Researcher: The target is an NLP/P60 protein from Frankiaceae, possibly a single domain of it, and the binder is a nanobody.

Target sequence: MWGAEGPRAFDCSGLVRYIYKQLGRSIPRVSNAQYGASQKIPKNAKQPGDLIFFGRPGSIHHVGIYAGNGMMWAAPHSGAVVRLQKVYTNNYLVGRIR

Starting nanobody: DVQLVESGGGLVQPGGSLRLSCAASESIINVLWMAWYRQGPGEQRELVAVIFVSGLTGYADSVKGRFTISRDNAKNMVYLLMSNLRPEDTAVYYCNRVNRDPWGQGTQVTVSS

A model of the two together, with the target as the first chain:
């Protein structure tokens, strides 16, 4: 299992906000708003660091940070530590923060 | 572009320790994550350890408890402290920024009696 060392826990959108806050980015708290605030990127143009949003616009229910090679950094549920996981479906949208 | 130079590898006996260093030619303070990868003979490059800009760290299960990633932002350095080394840790070790080009030449770690 891959993840952050120690018991620091997040939900999916909270992880994204926590990490990007350290870069001086003001990121919305909920995943739908994160998608709305992001630059929309075609799936075939995604790069490591881009956000992977699961669901549809207005109904986003999960978000992770693309790690490259079909993998993402994510908190898979509320209270989870950060894990390296496969991008488990082709039904996702890509957003880029700056 | 940034240059990444890995060093600190060598020949070590099982149970031994090494500290790898990664010198970056540009500031790493605002880099989303830095990571160490390794590649054994005939293998694909695998992610070993990560340190996020937030300070969060993570490790592959095969090295958890034995390896420690750290960074020194003032010196633009990332480190991998490896302890209790095993023959299966033998590989070329690379550091990298956000799993993106460019890559350094790596540093060879060989664990053998």
């Amino acid at each position: 299992m891959w993840g952050a060392e120690g018991p620091r826990a997040f939900d999916c959108s909270g992880l994204v906000r926590y990490i990007y806050k350290q870069l001086g980015r003001s990121i919305p708290r909920v995943s739908n708003a994160q998608y709305g605030a992001s630059q929309k990127i075609p799936k075939n143009a995604k790069q490591p660091g881009d956000l992977i949003f699961f669901g549809r616009p207005g109904s986003i229910h999960h978000v992770g940070i693309y790690a490259g090679n079909g993998m993402m950094w994510a908190a898979p549920h509320s209270g989870a530590v950060v894990r390296l996981q496969k991008v488990y479906t082709n039904n996702y949208l890509v957003g880029r923060i700056r | 572009d940034v240059q990444l130079v890995e060093s600190g590898g060598g020949l070590v006996q099982p149970g031994g320790s090494l500290r790898l260093s990664c010198a970056a030619s540009e500031s790493i303070i605002n880099v989303l994550w830095m990571a160490w990868y390794r590649q054994g003979p005939g293998e694909q490059r695998e992610l070993v350890a990560v340190i996020f800009v937030s300070g969060l760290t993570g490790y592959a299960d095969s090295v958890k408890g034995r390896f420690t990633i750290s960074r020194d932002n003032a010196k633009n350095m990332v480190y991998l402290l490896m302890s209790n080394l095993r023959p299966e840790d033998t590989a070329v070790y690379y550091c990298n920024r956000v799993n993106r080009d460019p890559w350094g030449q790596g540093t060879q770690v060989t664990v053998s009696s």

What is the site like?

Modeller: It is largely hydrophobic, spanning a helix with target Y18, I19 and L23, strands with I65 and W73, and a loop with P48. Numbering is sequential along each chain, without an antibody scheme. Every structure, gain, loss and tie here is a computed estimate rather than a measurement.

Researcher: Suppose I introduce R to M at binder position 100. What happens to binding?

Modeller: Predicted binding falls sharply. In CDR3, R100 rests against target P48 and hydrogen-bonds to its backbone, which methionine's side chain cannot do. M100 meets target E5 instead, and the binder shifts, losing framework contacts with target M1 and W2.

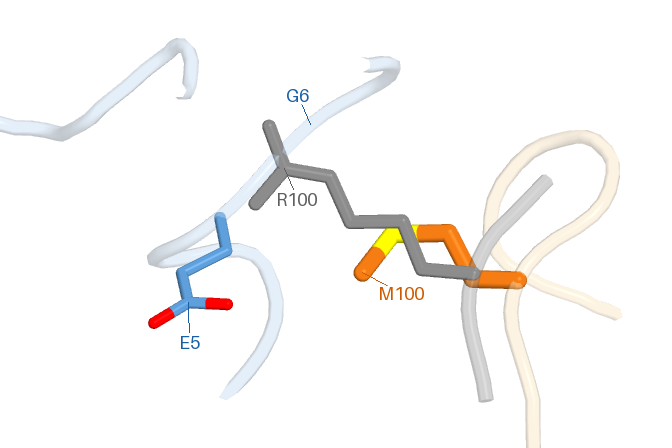
R to M at position 100, overlaid on the new pose near target E5 and G6, with the old side chain gray, the new orange and target residues blue. Throughout, dashed lines are the polar contacts of just the one model drawn; the description keeps to bonds found in a majority of the models.

Researcher: Would Y to V at position 59 leave binding unaffected?

Modeller: Yes, essentially, in the prediction. This CDR2 residue trades target E5 for W2. Binder F52 gains target V82 while binder D61 loses a hydrogen bond, so the changes may cancel. Y59 stays.

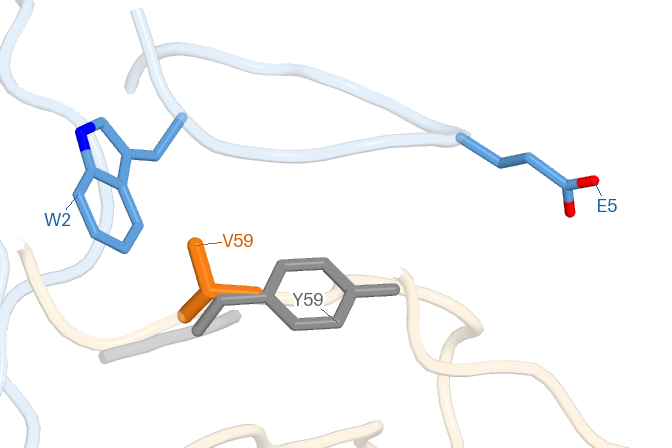
Y to V at position 59, with target W2 and E5.

Researcher: Tell me how S to W at position 54 compares with the parent sequence, the best design so far.

Modeller: It binds much worse, as modelled. The small CDR2 serine sits against target Y18. With tryptophan there is no reliable docking, probably because the ring lacks room beside the helix.

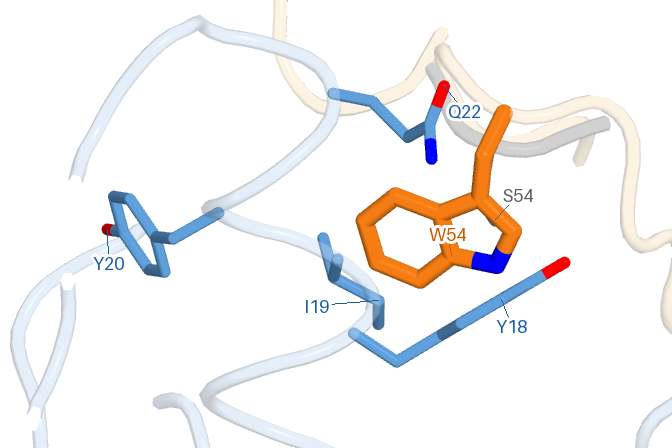
S to W at position 54, placed on the parent's pose near target Y18 and Q22.

Researcher: Does the variant with F to V at position 52 and L to I at position 56 outperform the parent sequence?

Modeller: No, it is predicted to underperform badly. In CDR2, F52 lies against target I19 and W73, and L56 against A4, R8, F10 and Y18. The variant has no dependable pose. Losing the aromatic ring could leave a gap, but the two substitutions cannot be separated here.

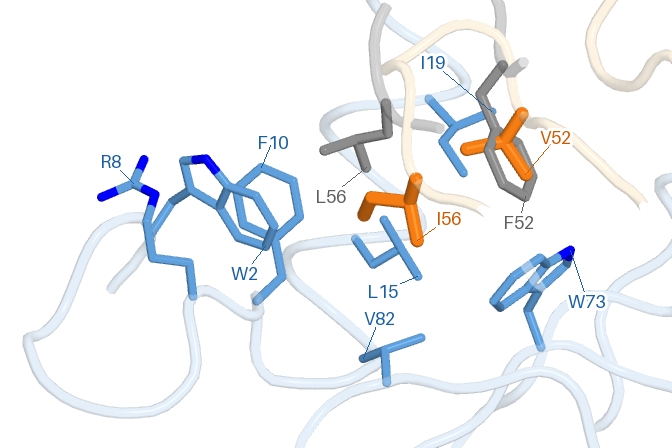
F to V at position 52 and L to I at position 56, with target F10, I19 and W73.

Researcher: If I skip L to H at position 32 with S to R at position 54, do I miss a better binder?

Modeller: No, expected binding declines steeply, and the placement becomes uncertain. L32 in CDR1 contacts target I19, Y20 and G49, a greasy patch that may disfavor polar histidine. Arginine might also crowd target Y18. Either could be responsible.

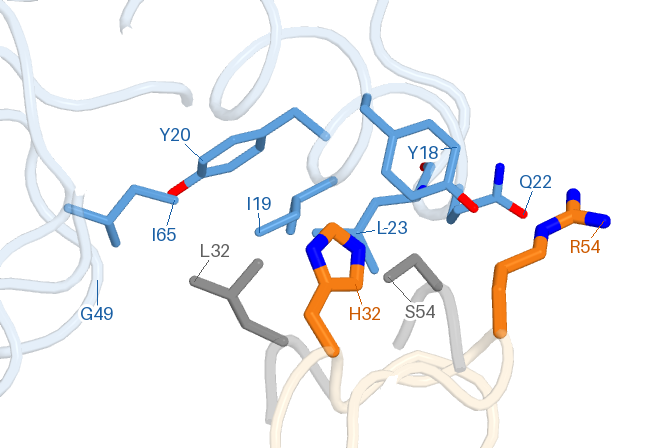
L to H at position 32 and S to R at position 54, placed on the parent's pose near target Y18, I19 and Y20.

Researcher: What happens with I to S at position 29 plus L to I at position 56?

Modeller: Predicted binding increases, and this becomes the parent sequence. Position 29 in CDR1 has no lasting target contact either way. I56 keeps target Y18 and exchanges A4, R8 and F10 for L15. The binder shifts away from target M1 and W2: its L32 gains target L23, framework L47 gains L84, and F52 gains I65. Better hydrophobic seating may explain the gain, though neither substitution earns credit alone.

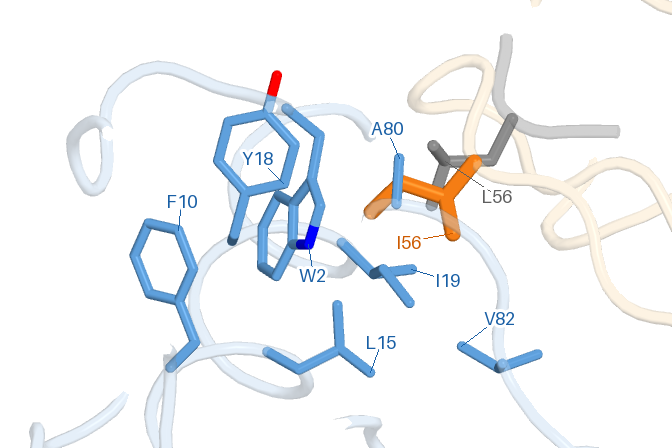
L to I at position 56, with target F10, L15 and Y18.

Researcher: Is binding indifferent to G to F at position 58?

Modeller: No, it is predicted to drop heavily. This CDR2 glycine just grazes target W73, V81 and V82. Phenylalanine yields no convincing complex, suggesting the gap is too narrow for a ring.

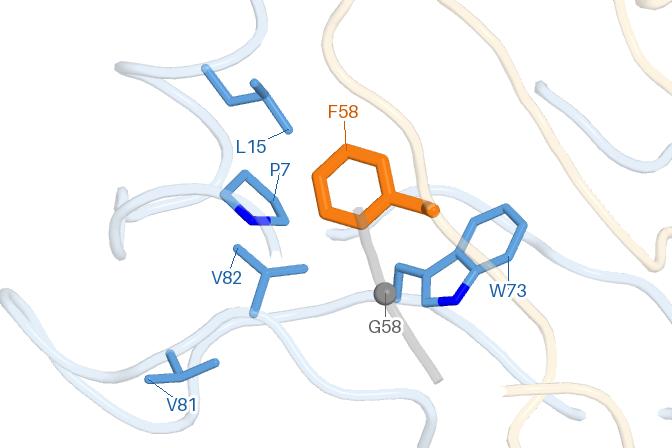
G to F at position 58, with target W73, V81 and V82.

Researcher: Is F to P at position 52 better or worse than the parent sequence?

Modeller: Far worse, by prediction, with no settled pose. F52 now spans target I19, I65, W73 and V82. Proline likely cannot fill that space and may distort the CDR2 backbone.

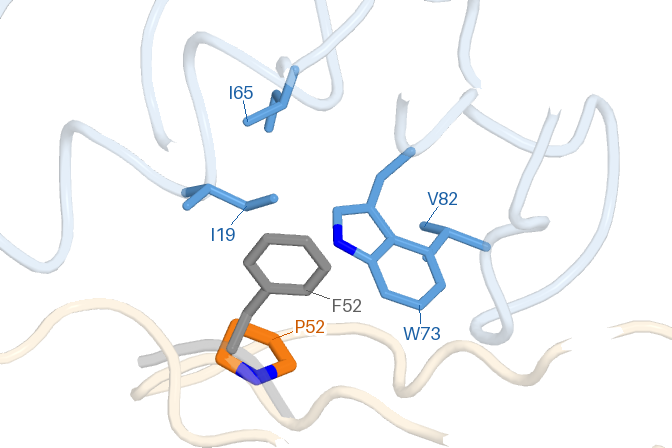
F to P at position 52, placed on the parent's pose near target I19, I65 and W73.

Researcher: Does L to W at position 32 with S to F at position 54 beat the parent sequence?

Modeller: No, its computed binding is far poorer, and it docks unreliably. L32 fits against target Y20, L23 and G49, and S54 against Y18 and I19. Both replacements are hydrophobic but bulky, so crowding at either is plausible.

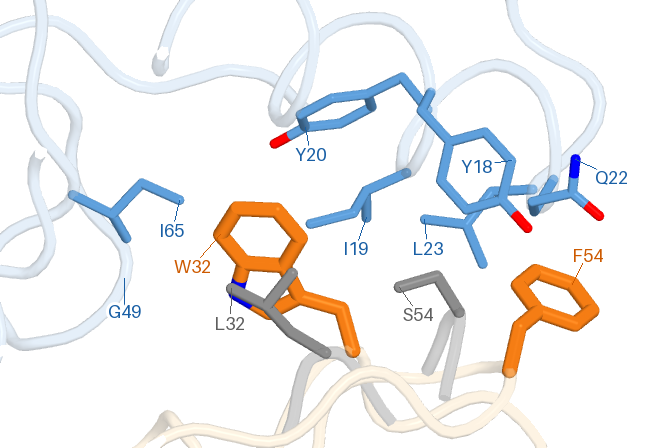
L to W at position 32 and S to F at position 54, with target Y18, Y20 and L23.

Researcher: I'm tempted to drop G to A at position 58. Would I lose a better binder?

Modeller: No, it is expected to bind about the same. Alanine only brushes target W73 and V82. CDR3 gains contacts with target P48 and A67, while binder F52 loses target I65. A methyl group seems to fit without helping, so G58 stays.

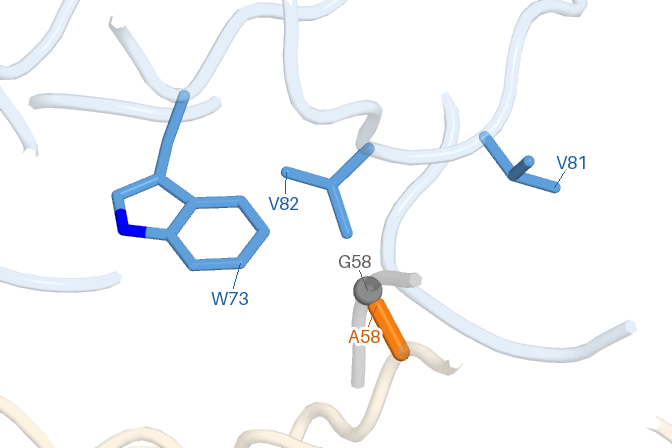
G to A at position 58, with target W73, V81 and V82.

Researcher: What does S to G at position 54 do to binding?

Modeller: It increases in the prediction, and the substitution joins the parent sequence. Serine leans on target Y18 and I19, whereas glycine hydrogen-bonds to Y18 through its own backbone. Having no side chain may let the loop approach the helix, consistent with the poor showing of larger residues here.

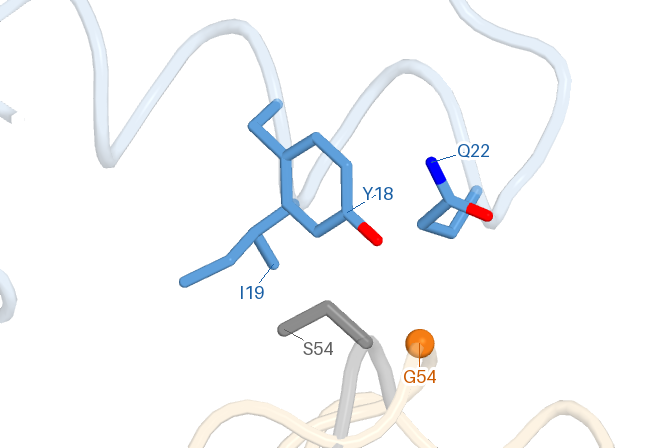
S to G at position 54, with target Y18, I19 and Q22.

Researcher: Would D to G at position 101 leave binding unchanged?

Modeller: Yes, predicted binding is about level. Neither residue at this CDR3 position keeps contact with the target, so the charge probably matters little. D101 stays.

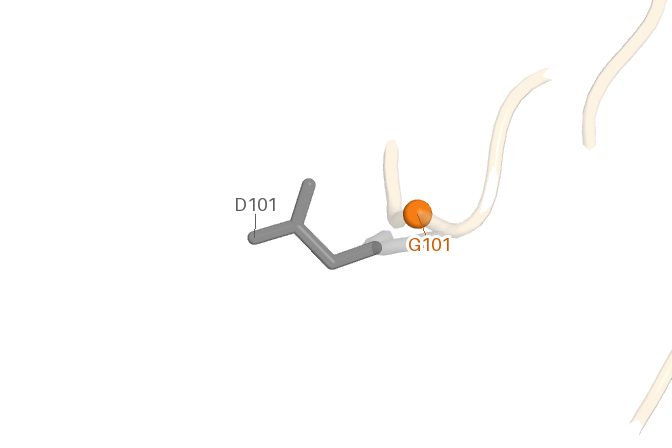
D to G at position 101, with no target residue close enough to show.

Researcher: Is R to G at position 100 better or worse than the parent sequence?

Modeller: Better, as modelled, and it is carried forward. In this parent sequence R100 no longer holds a consistent target contact, and glycine makes none, so contacts do not explain the gain. Glycine might relax CDR3 in a way methionine could not, although that variant had a different parent.

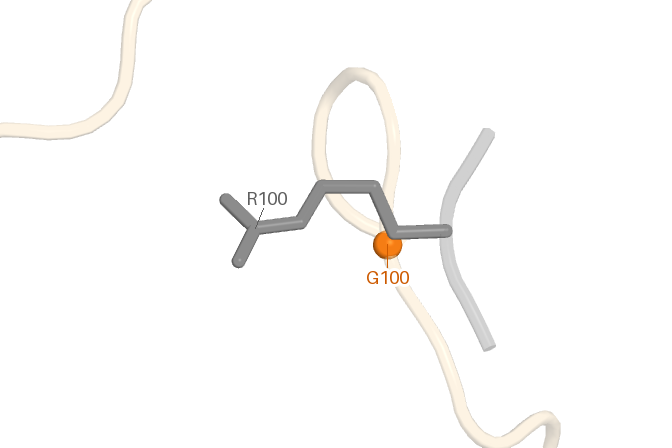
R to G at position 100, with no target residue nearby to show.

Researcher: Does F to Y at position 52 with V to E at position 98 outperform the parent sequence?

Modeller: No, it is predicted to fall far short. Y52 still meets target I19, I65 and W73, but brings a hydroxyl into nonpolar surroundings. In CDR3, V98 sits against target P48, which charged E98 hardly reaches. Binder I56 gains target F10, while L32 loses target Y20 and V53 loses I19. Either added polar group could be costly.

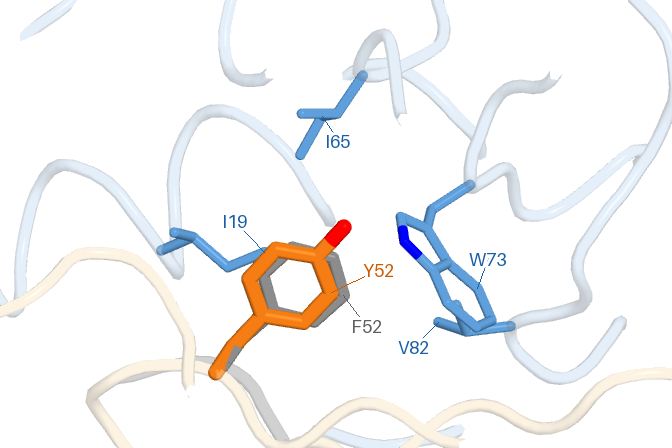
F to Y at position 52, with target I19, I65, W73 and V82.

Researcher: Would leaving out V to Q at position 53 with N to L at position 99 mean missing a better binder?

Modeller: No, expected binding is much weaker, without a trustworthy pose. V53 in CDR2 contacts target I19, Q22 and L23, and N99 in CDR3 contacts P48. Longer, polar glutamine may suit the helix poorly, or leucine may disturb CDR3. The pair leaves that open.

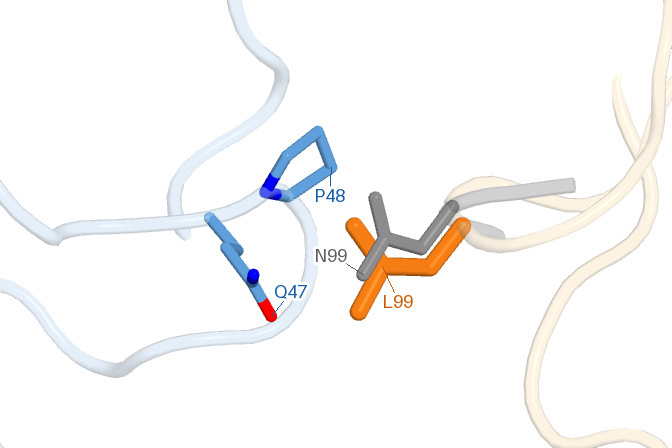
N to L at position 99, placed on the parent's pose near target Q47 and P48.

Researcher: And what happens with F to Y at position 52 alone?

Modeller: Predicted binding decreases greatly, and no clear pose emerges. The pocket of target I19, I65 and W73 apparently lacks room or a partner for the hydroxyl. This substitution could account for the earlier paired loss, leaving the effect at position 98 unknown.

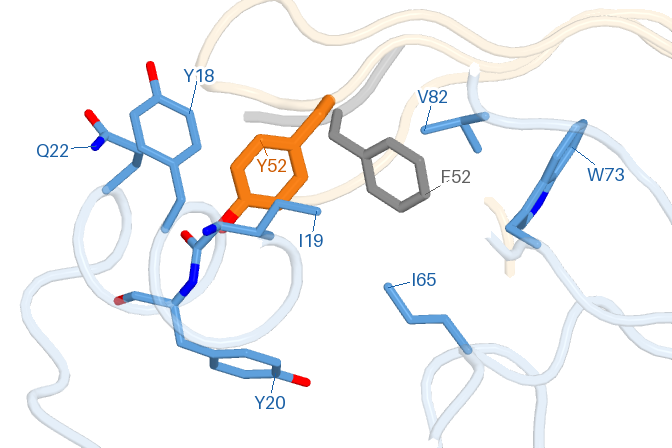
F to Y at position 52, placed on the parent's pose near target I19, I65 and W73.

Researcher: Which design is best overall?

Modeller: The one combining I to S at position 29, S to G at 54, L to I at 56 and R to G at 100. It is predicted to bind far better than the start, with a confidently modelled interface.

Its sequence: DVQLVESGGGLVQPGGSLRLSCAASESISNVLWMAWYRQGPGEQRELVAVIFVGGITGYADSVKGRFTISRDNAKNMVYLLMSNLRPEDTAVYYCNRVNGDPWGQGTQVTVSS

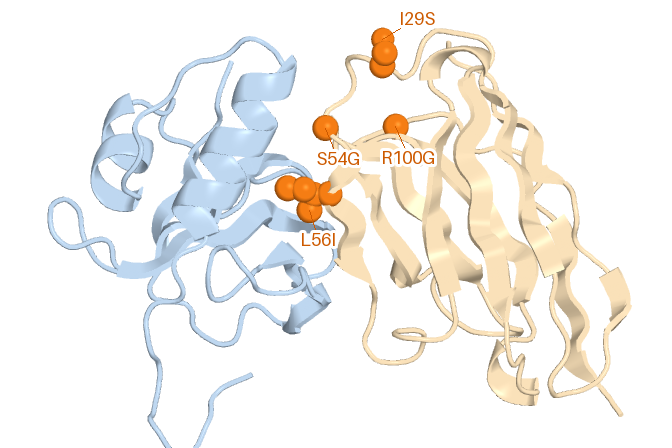
The final complex, with the target pale blue, the binder pale orange and substituted side chains as orange spheres.

Researcher: What does this target want from a binder?

Modeller: The predictions favor closely fitted hydrophobic side chains. Binder F52 sits among target I19, I65 and W73, while binder L32, V53 and I56 line the helix. Binder W33, L47 and V50 also cover target W73, and Y59 pairs backbones with target L84, though substitutions at 33, 47 and 50 are untested. Binder V98 and N99 rest on target P48.

The predictions also favor glycine at binder positions 54 and 100, and glycine or alanine at 58. They argue against bulk at 54 or 58, and against trading F52 for proline or even tyrosine. Polar or oversized residues at 32, 53 and 98 look risky, but that evidence comes only from paired substitutions.